Side-chain swaps in a minibinder against ThiS

The target is the thiamine biosynthesis protein ThiS from Rothia.

Target sequence: MIITYNGEPLTTNAPTVFDLVMDQFGTENGVAVALNRSIVPRSTWLDVPLHEGDRVDALTAVQGG

Starting binder, the first parent: MSRELRELFEEFEKLVKKYLPDDEEAQEVVLDALRHTLKNNPGNLRRIAIVMYLSEALAKHEMPEDAEEIRKEFERLARKIKKKAKEVAERMR

All structures and binding outcomes here are computed predictions, with no measurements behind them.

Binder Ile50, on helix 3, rests against target Asn6. Would Ile50Ser be a step backward?

Prediction: Yes, binding worsens, and the parent stays. The variant cannot be placed reliably on the target. Serine may be too small to cover the surface that isoleucine covers.

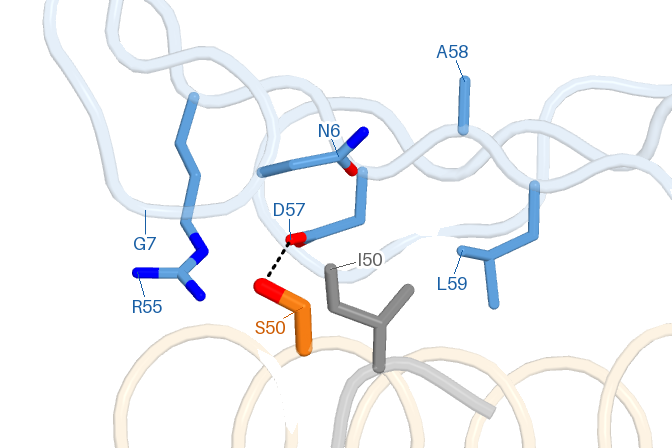
Ile50Ser near target Asn6, Asp57 and Leu59, with the old side chain gray, the new one orange and target residues blue. These views use one predicted model apiece and draw its polar contacts as dashes; the text goes by what most predictions agree on, which may be fewer bonds.

On helix 3, binder Tyr53 lies against target Arg37 and Asp57, and binder Leu58 against target Ile39. Does Tyr53Glu+Leu58Glu retain, exceed or fall short of the parent's binding?

Prediction: It falls short, with no dependable bound structure. One glutamate could repel target Asp57 and the other puts a charge beside nonpolar Ile39, but their effects cannot be separated.

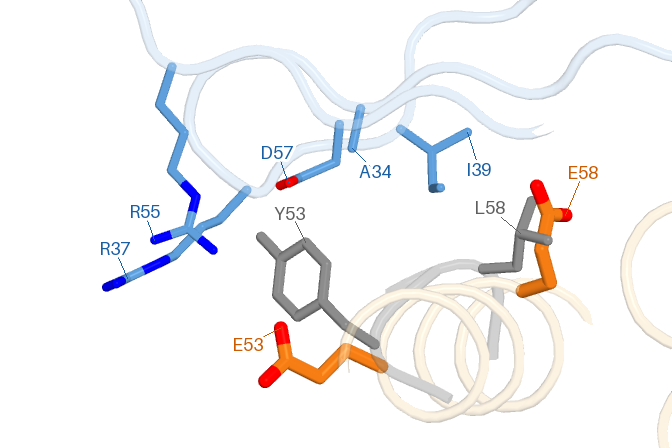
Tyr53Glu+Leu58Glu with target Arg37, Ile39 and Asp57.

Binder Arg47, on helix 3, hydrogen-bonds to the backbone of target Thr60. Is Arg47Trp affinity-enhancing, affinity-reducing or affinity-neutral?

Prediction: Affinity-neutral, so the parent stays. Tryptophan gives up the hydrogen bond and leans on target Asn6 and Leu59, perhaps an even trade.

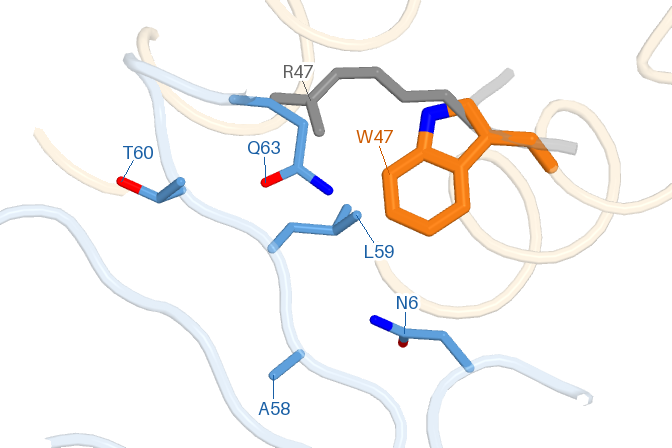
Arg47Trp beside target Asn6, Leu59 and Thr60.

Binder Ala57, further along helix 3, touches target Ile39. Would Ala57Ser set the binder back?

Prediction: No, it is more like standing still, and the swap is not kept. Serine only grazes target Arg37 and Ile39, and is probably tolerated because it is nearly as small as alanine.

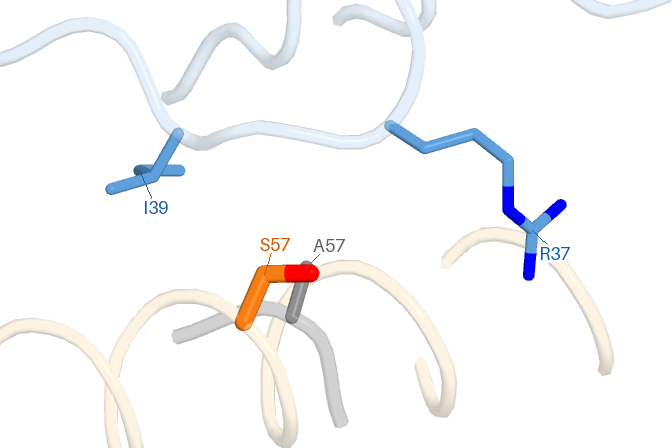
Ala57Ser with target Arg37 and Ile39.

Binder Glu25, on helix 2, forms a salt bridge with target Arg42, while binder Leu54, on helix 3, nestles among target Ala34, Asp57, Ala58 and Leu59. Does Glu25Trp+Leu54Trp match, beat or trail the parent?

Prediction: It trails, and how it would dock is uncertain. The loss of the negative charge, crowding at position 54, or both could be responsible.

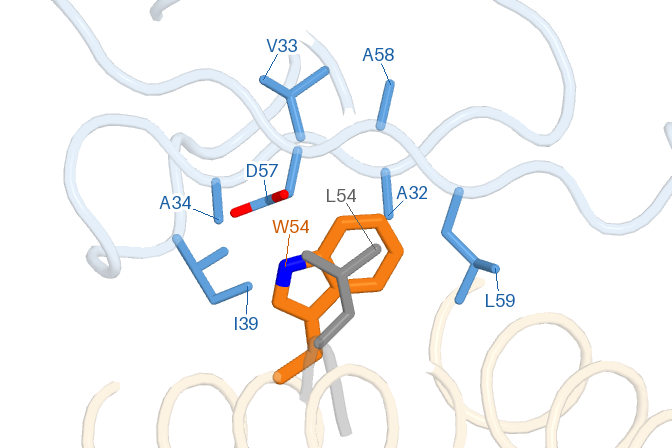
Leu54Trp among target Ala32, Ala34, Asp57 and Leu59.

Ile50Tyr places an aromatic ring where the binder's isoleucine meets target Asn6. Does it enhance affinity, reduce it or leave it unchanged?

Prediction: It reduces affinity, and no convincing complex emerges. Since serine also loses ground, this position may need a side chain of intermediate size.

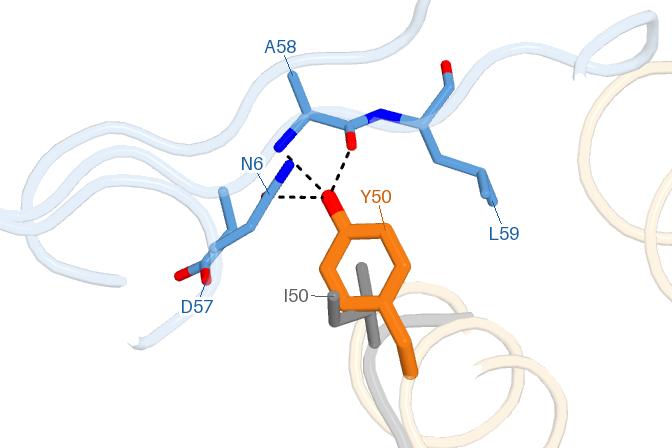
Ile50Tyr near target Asn6, Asp57 and Leu59.

Arg47Leu removes the binder side chain that hydrogen-bonds to the backbone of target Thr60. Would that be a step backward?

Prediction: No, binding holds about level, and the parent is kept. Leucine just brushes target Leu59 and Gln63. Binder Arg46 gains a hydrogen bond to the backbone of target Gly7, while binder Leu54 leaves target Ala58. With tryptophan also tolerated, the Arg47 bond appears dispensable.

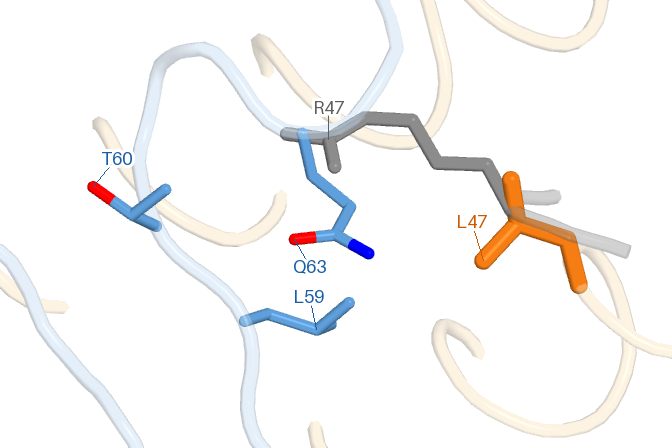
Arg47Leu with target Leu59, Thr60 and Gln63.

Binder Ala33, on helix 2, sits against target Leu59, and binder Tyr53 against target Arg37 and Asp57. Does Ala33Arg+Tyr53Trp retain, exceed or fall short of the parent's binding?

Prediction: It falls short, without a trustworthy bound arrangement. Both swaps add bulk, and either might hold the surfaces apart.

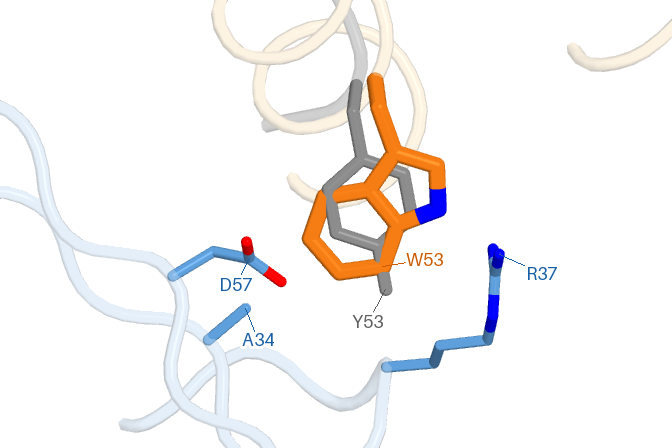
Tyr53Trp beside target Ala34, Arg37 and Asp57.

Binder Val29, on helix 2, touches target Gly30, and binder Tyr53 still meets target Arg37 and Asp57. Is Val29Ile+Tyr53Arg affinity-enhancing, affinity-reducing or affinity-neutral?

Prediction: Strongly affinity-enhancing, and this variant becomes the parent. Ile29 reaches beyond target Gly30 to Val31, Ala32, Leu59, Thr60 and Ala61, while Arg53 forms a salt bridge with target Asp57. Binder Glu28 now meets target Ala61, binder Arg47 hydrogen-bonds to target Gln63, and binder Leu54 trades target Asp57 and Ala58 for Ala32. Fuller packing and charge pairing may both help, but neither swap is tested alone.

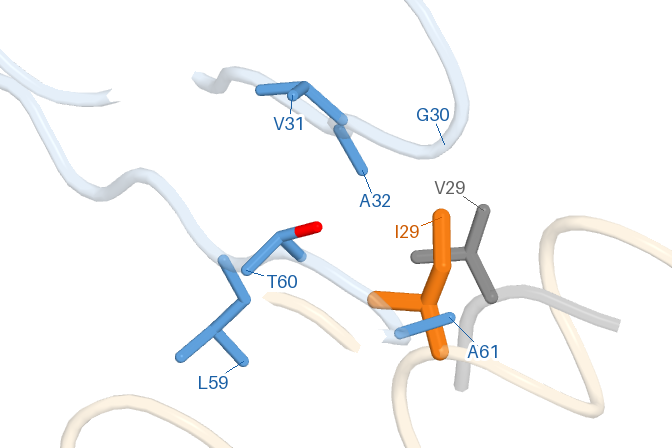
Val29Ile among target Gly30, Val31, Ala32, Leu59, Thr60 and Ala61.

Binder Ile29 now spans target Gly30 to Ala32 and Leu59 to Ala61. Would Ile29Phe be a step backward?

Prediction: Yes, binding worsens, so isoleucine stays. The ring misses target Gly30 and Val31, and binder Glu25 loses its hold on target Gly30 and Arg42, although binder Arg53 and Leu54 gain packing against target Asp57. The bulkier side chain seems to shift how the binder sits.

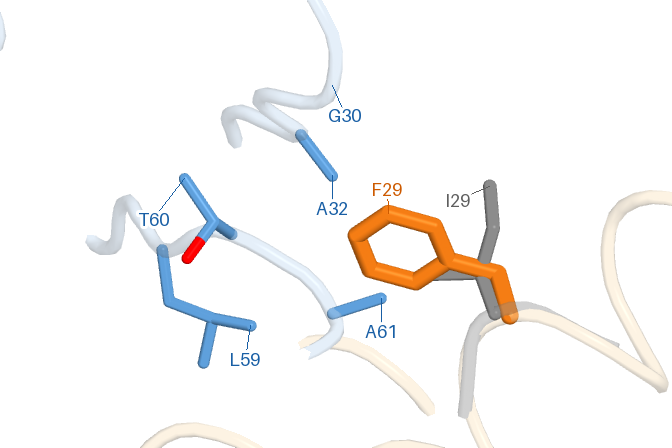
Ile29Phe near target Gly30, Ala32 and Leu59, with the old binder laid onto the new pose.

Binder Glu25 touches target Gly30, hydrogen-bonds to its backbone and pairs with target Arg42, while binder Ala57 meets target Ile39. Does Glu25Asn+Ala57Leu match, beat or trail the parent?

Prediction: It trails. Leu57 reaches target Arg37 and Ile39, but Asn25 finds no lasting partner. Binder Glu28, Ile29 and Arg47 also let go of target Ala61, Thr60 and Gln63, respectively. Either the shorter, uncharged asparagine or the larger leucine could be the cause.

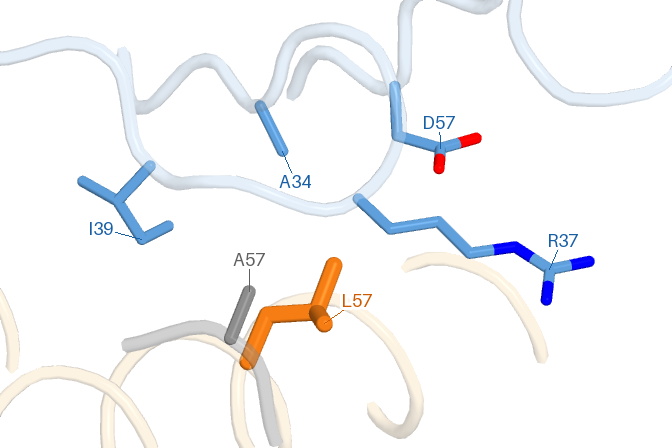
Ala57Leu beside target Arg37 and Ile39.

Binder Arg53 pairs with target Asp57, and binder Leu58 rests on target Ile39. Does Arg53Phe+Leu58Gly enhance affinity, reduce it or leave it unchanged?

Prediction: It reduces affinity sharply, leaving no reliable picture of the complex. Phenylalanine cannot form the salt bridge, and glycine removes a nonpolar side chain and may loosen the helix. The blame could be shared.

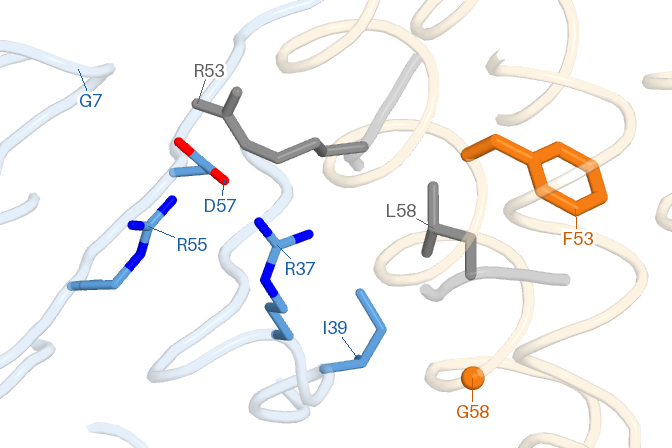
Arg53Phe+Leu58Gly laid onto the parent's pose, near target Arg37, Ile39 and Asp57.

Leu58Ile changes only the branching of a binder side chain that contacts target Ile39. Would it set the binder back?

Prediction: Yes, binding weakens. Ile58 still touches target Ile39, but binder Ala57 no longer does, and binder Glu28 parts from target Ala61. Shape appears to matter here as well as nonpolar character.

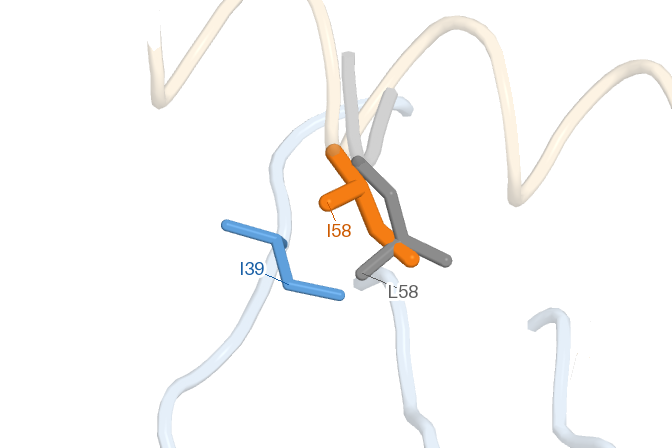
Leu58Ile with target Ile39.

In the current parent, binder Ala33 only skims target Leu59. Does Ala33Asn retain, exceed or fall short of the parent's binding?

Prediction: It far exceeds it and becomes the parent. Asparagine settles against target Leu59 and Val62 and hydrogen-bonds to the backbone of Thr60. Binder His36 also meets target Val62, while binder Arg47 loses its bond to target Gln63. The amide seems just long enough to reach the backbone without crowding it.

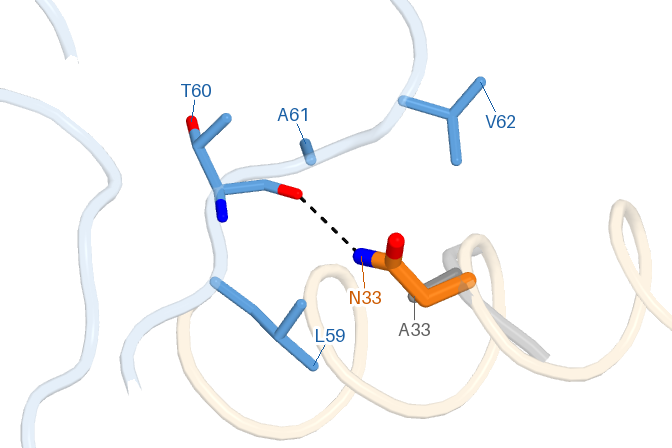
Ala33Asn beside target Leu59, Thr60 and Val62.

Binder His61, on helix 3, leans on target Ile39. Is His61Gly affinity-enhancing, affinity-reducing or affinity-neutral?

Prediction: Affinity-reducing, so histidine stays. Glycine hardly reaches target Ile39. Binder Leu54 and Ala57 pick up target Val33 and Ser38, respectively, but binder Ile50 loses target Asp57. Less cover over Ile39 or a more flexible helix could explain the decline.

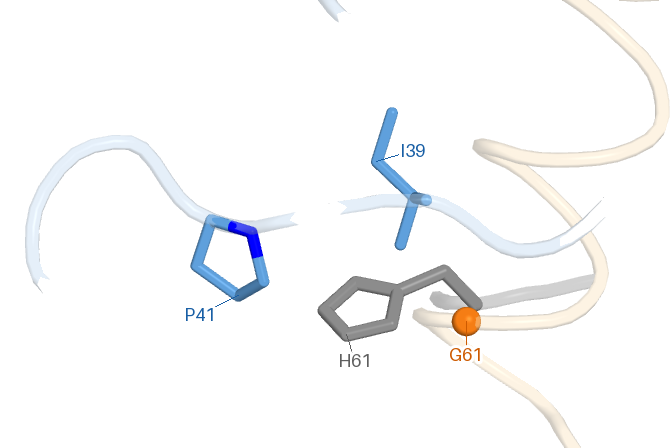
His61Gly near target Ile39 and Pro41.

Binder His36, on helix 2, touches target Val62, and binder Arg53 pairs with target Asp57. Would His36Arg+Arg53Leu be a step backward?

Prediction: Yes, binding worsens. Both new residues touch the same partners, but leucine offers Asp57 no opposite charge. The missing salt bridge is a plausible cause, though His36Arg may contribute.

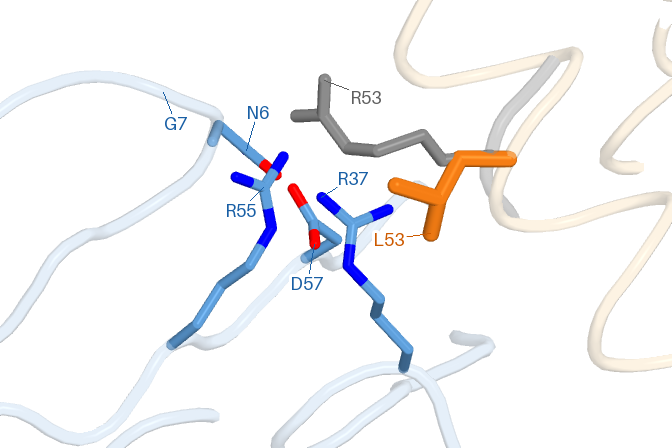
Arg53Leu with target Arg37, Arg55 and Asp57.

Binder Ile50 now lies among target Asn6, Asp57 and Leu59. Does Ile50Thr match, beat or trail the parent?

Prediction: It beats the parent and is carried forward. Threonine keeps those neighbours and adds a hydrogen bond to the backbone of target Asn6. Binder Arg46 and Arg53 gain packing against target Asn6 and Asp57, respectively, while binder Glu25 stops resting on target Gly30. Threonine branches like isoleucine, which may preserve a fit that serine and tyrosine cannot, although those were tried in an earlier parent.

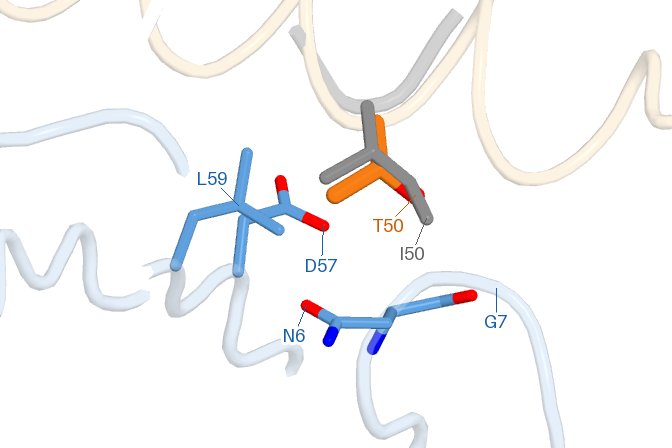
Ile50Thr among target Asn6, Gly7, Asp57 and Leu59.

The best design overall carries Val29Ile+Ala33Asn+Ile50Thr+Tyr53Arg. It is predicted to bind far better than the starting binder, and its interface is modelled with confidence.

Final sequence: MSRELRELFEEFEKLVKKYLPDDEEAQEIVLDNLRHTLKNNPGNLRRIATVMRLSEALAKHEMPEDAEEIRKEFERLARKIKKKAKEVAERMR

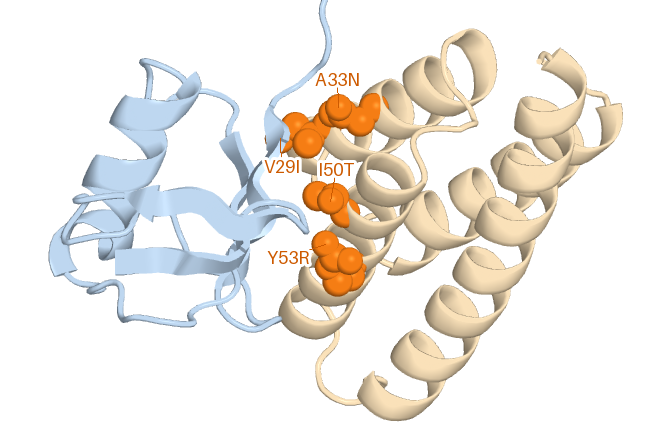
The final complex, with the target pale blue, the binder pale orange and the side chains that differ from the start as orange spheres.

What does this target want from a binder? The predictions favor aliphatic side chains over its strand residues Ala32, Ala34 and Leu59, supplied by binder Ile29, Val51 and Leu54. They also favor covering target Ile39, in a loop, with a small residue at binder position 57, leucine at 58 and histidine at 61.

Around that packing, they favor short polar side chains that reach the target's backbone: binder Asn33 to target Thr60, and binder Thr50 to target Asn6. Binder Arg46 and Arg53 complement target Glu8 and Asp57, though neither arginine's contribution is isolated, and Arg53 also sits near the like charge of target Arg37. Binder position 47 is permissive, at least in the starting design.

The predictions disfavor phenylalanine at binder position 29, serine or tyrosine at 50, isoleucine at 58 and glycine at 61. Paired swaps argue more tentatively against replacing Glu25 or Arg53, putting large side chains at 33, 54 or 57, and placing glutamate or glycine at 58.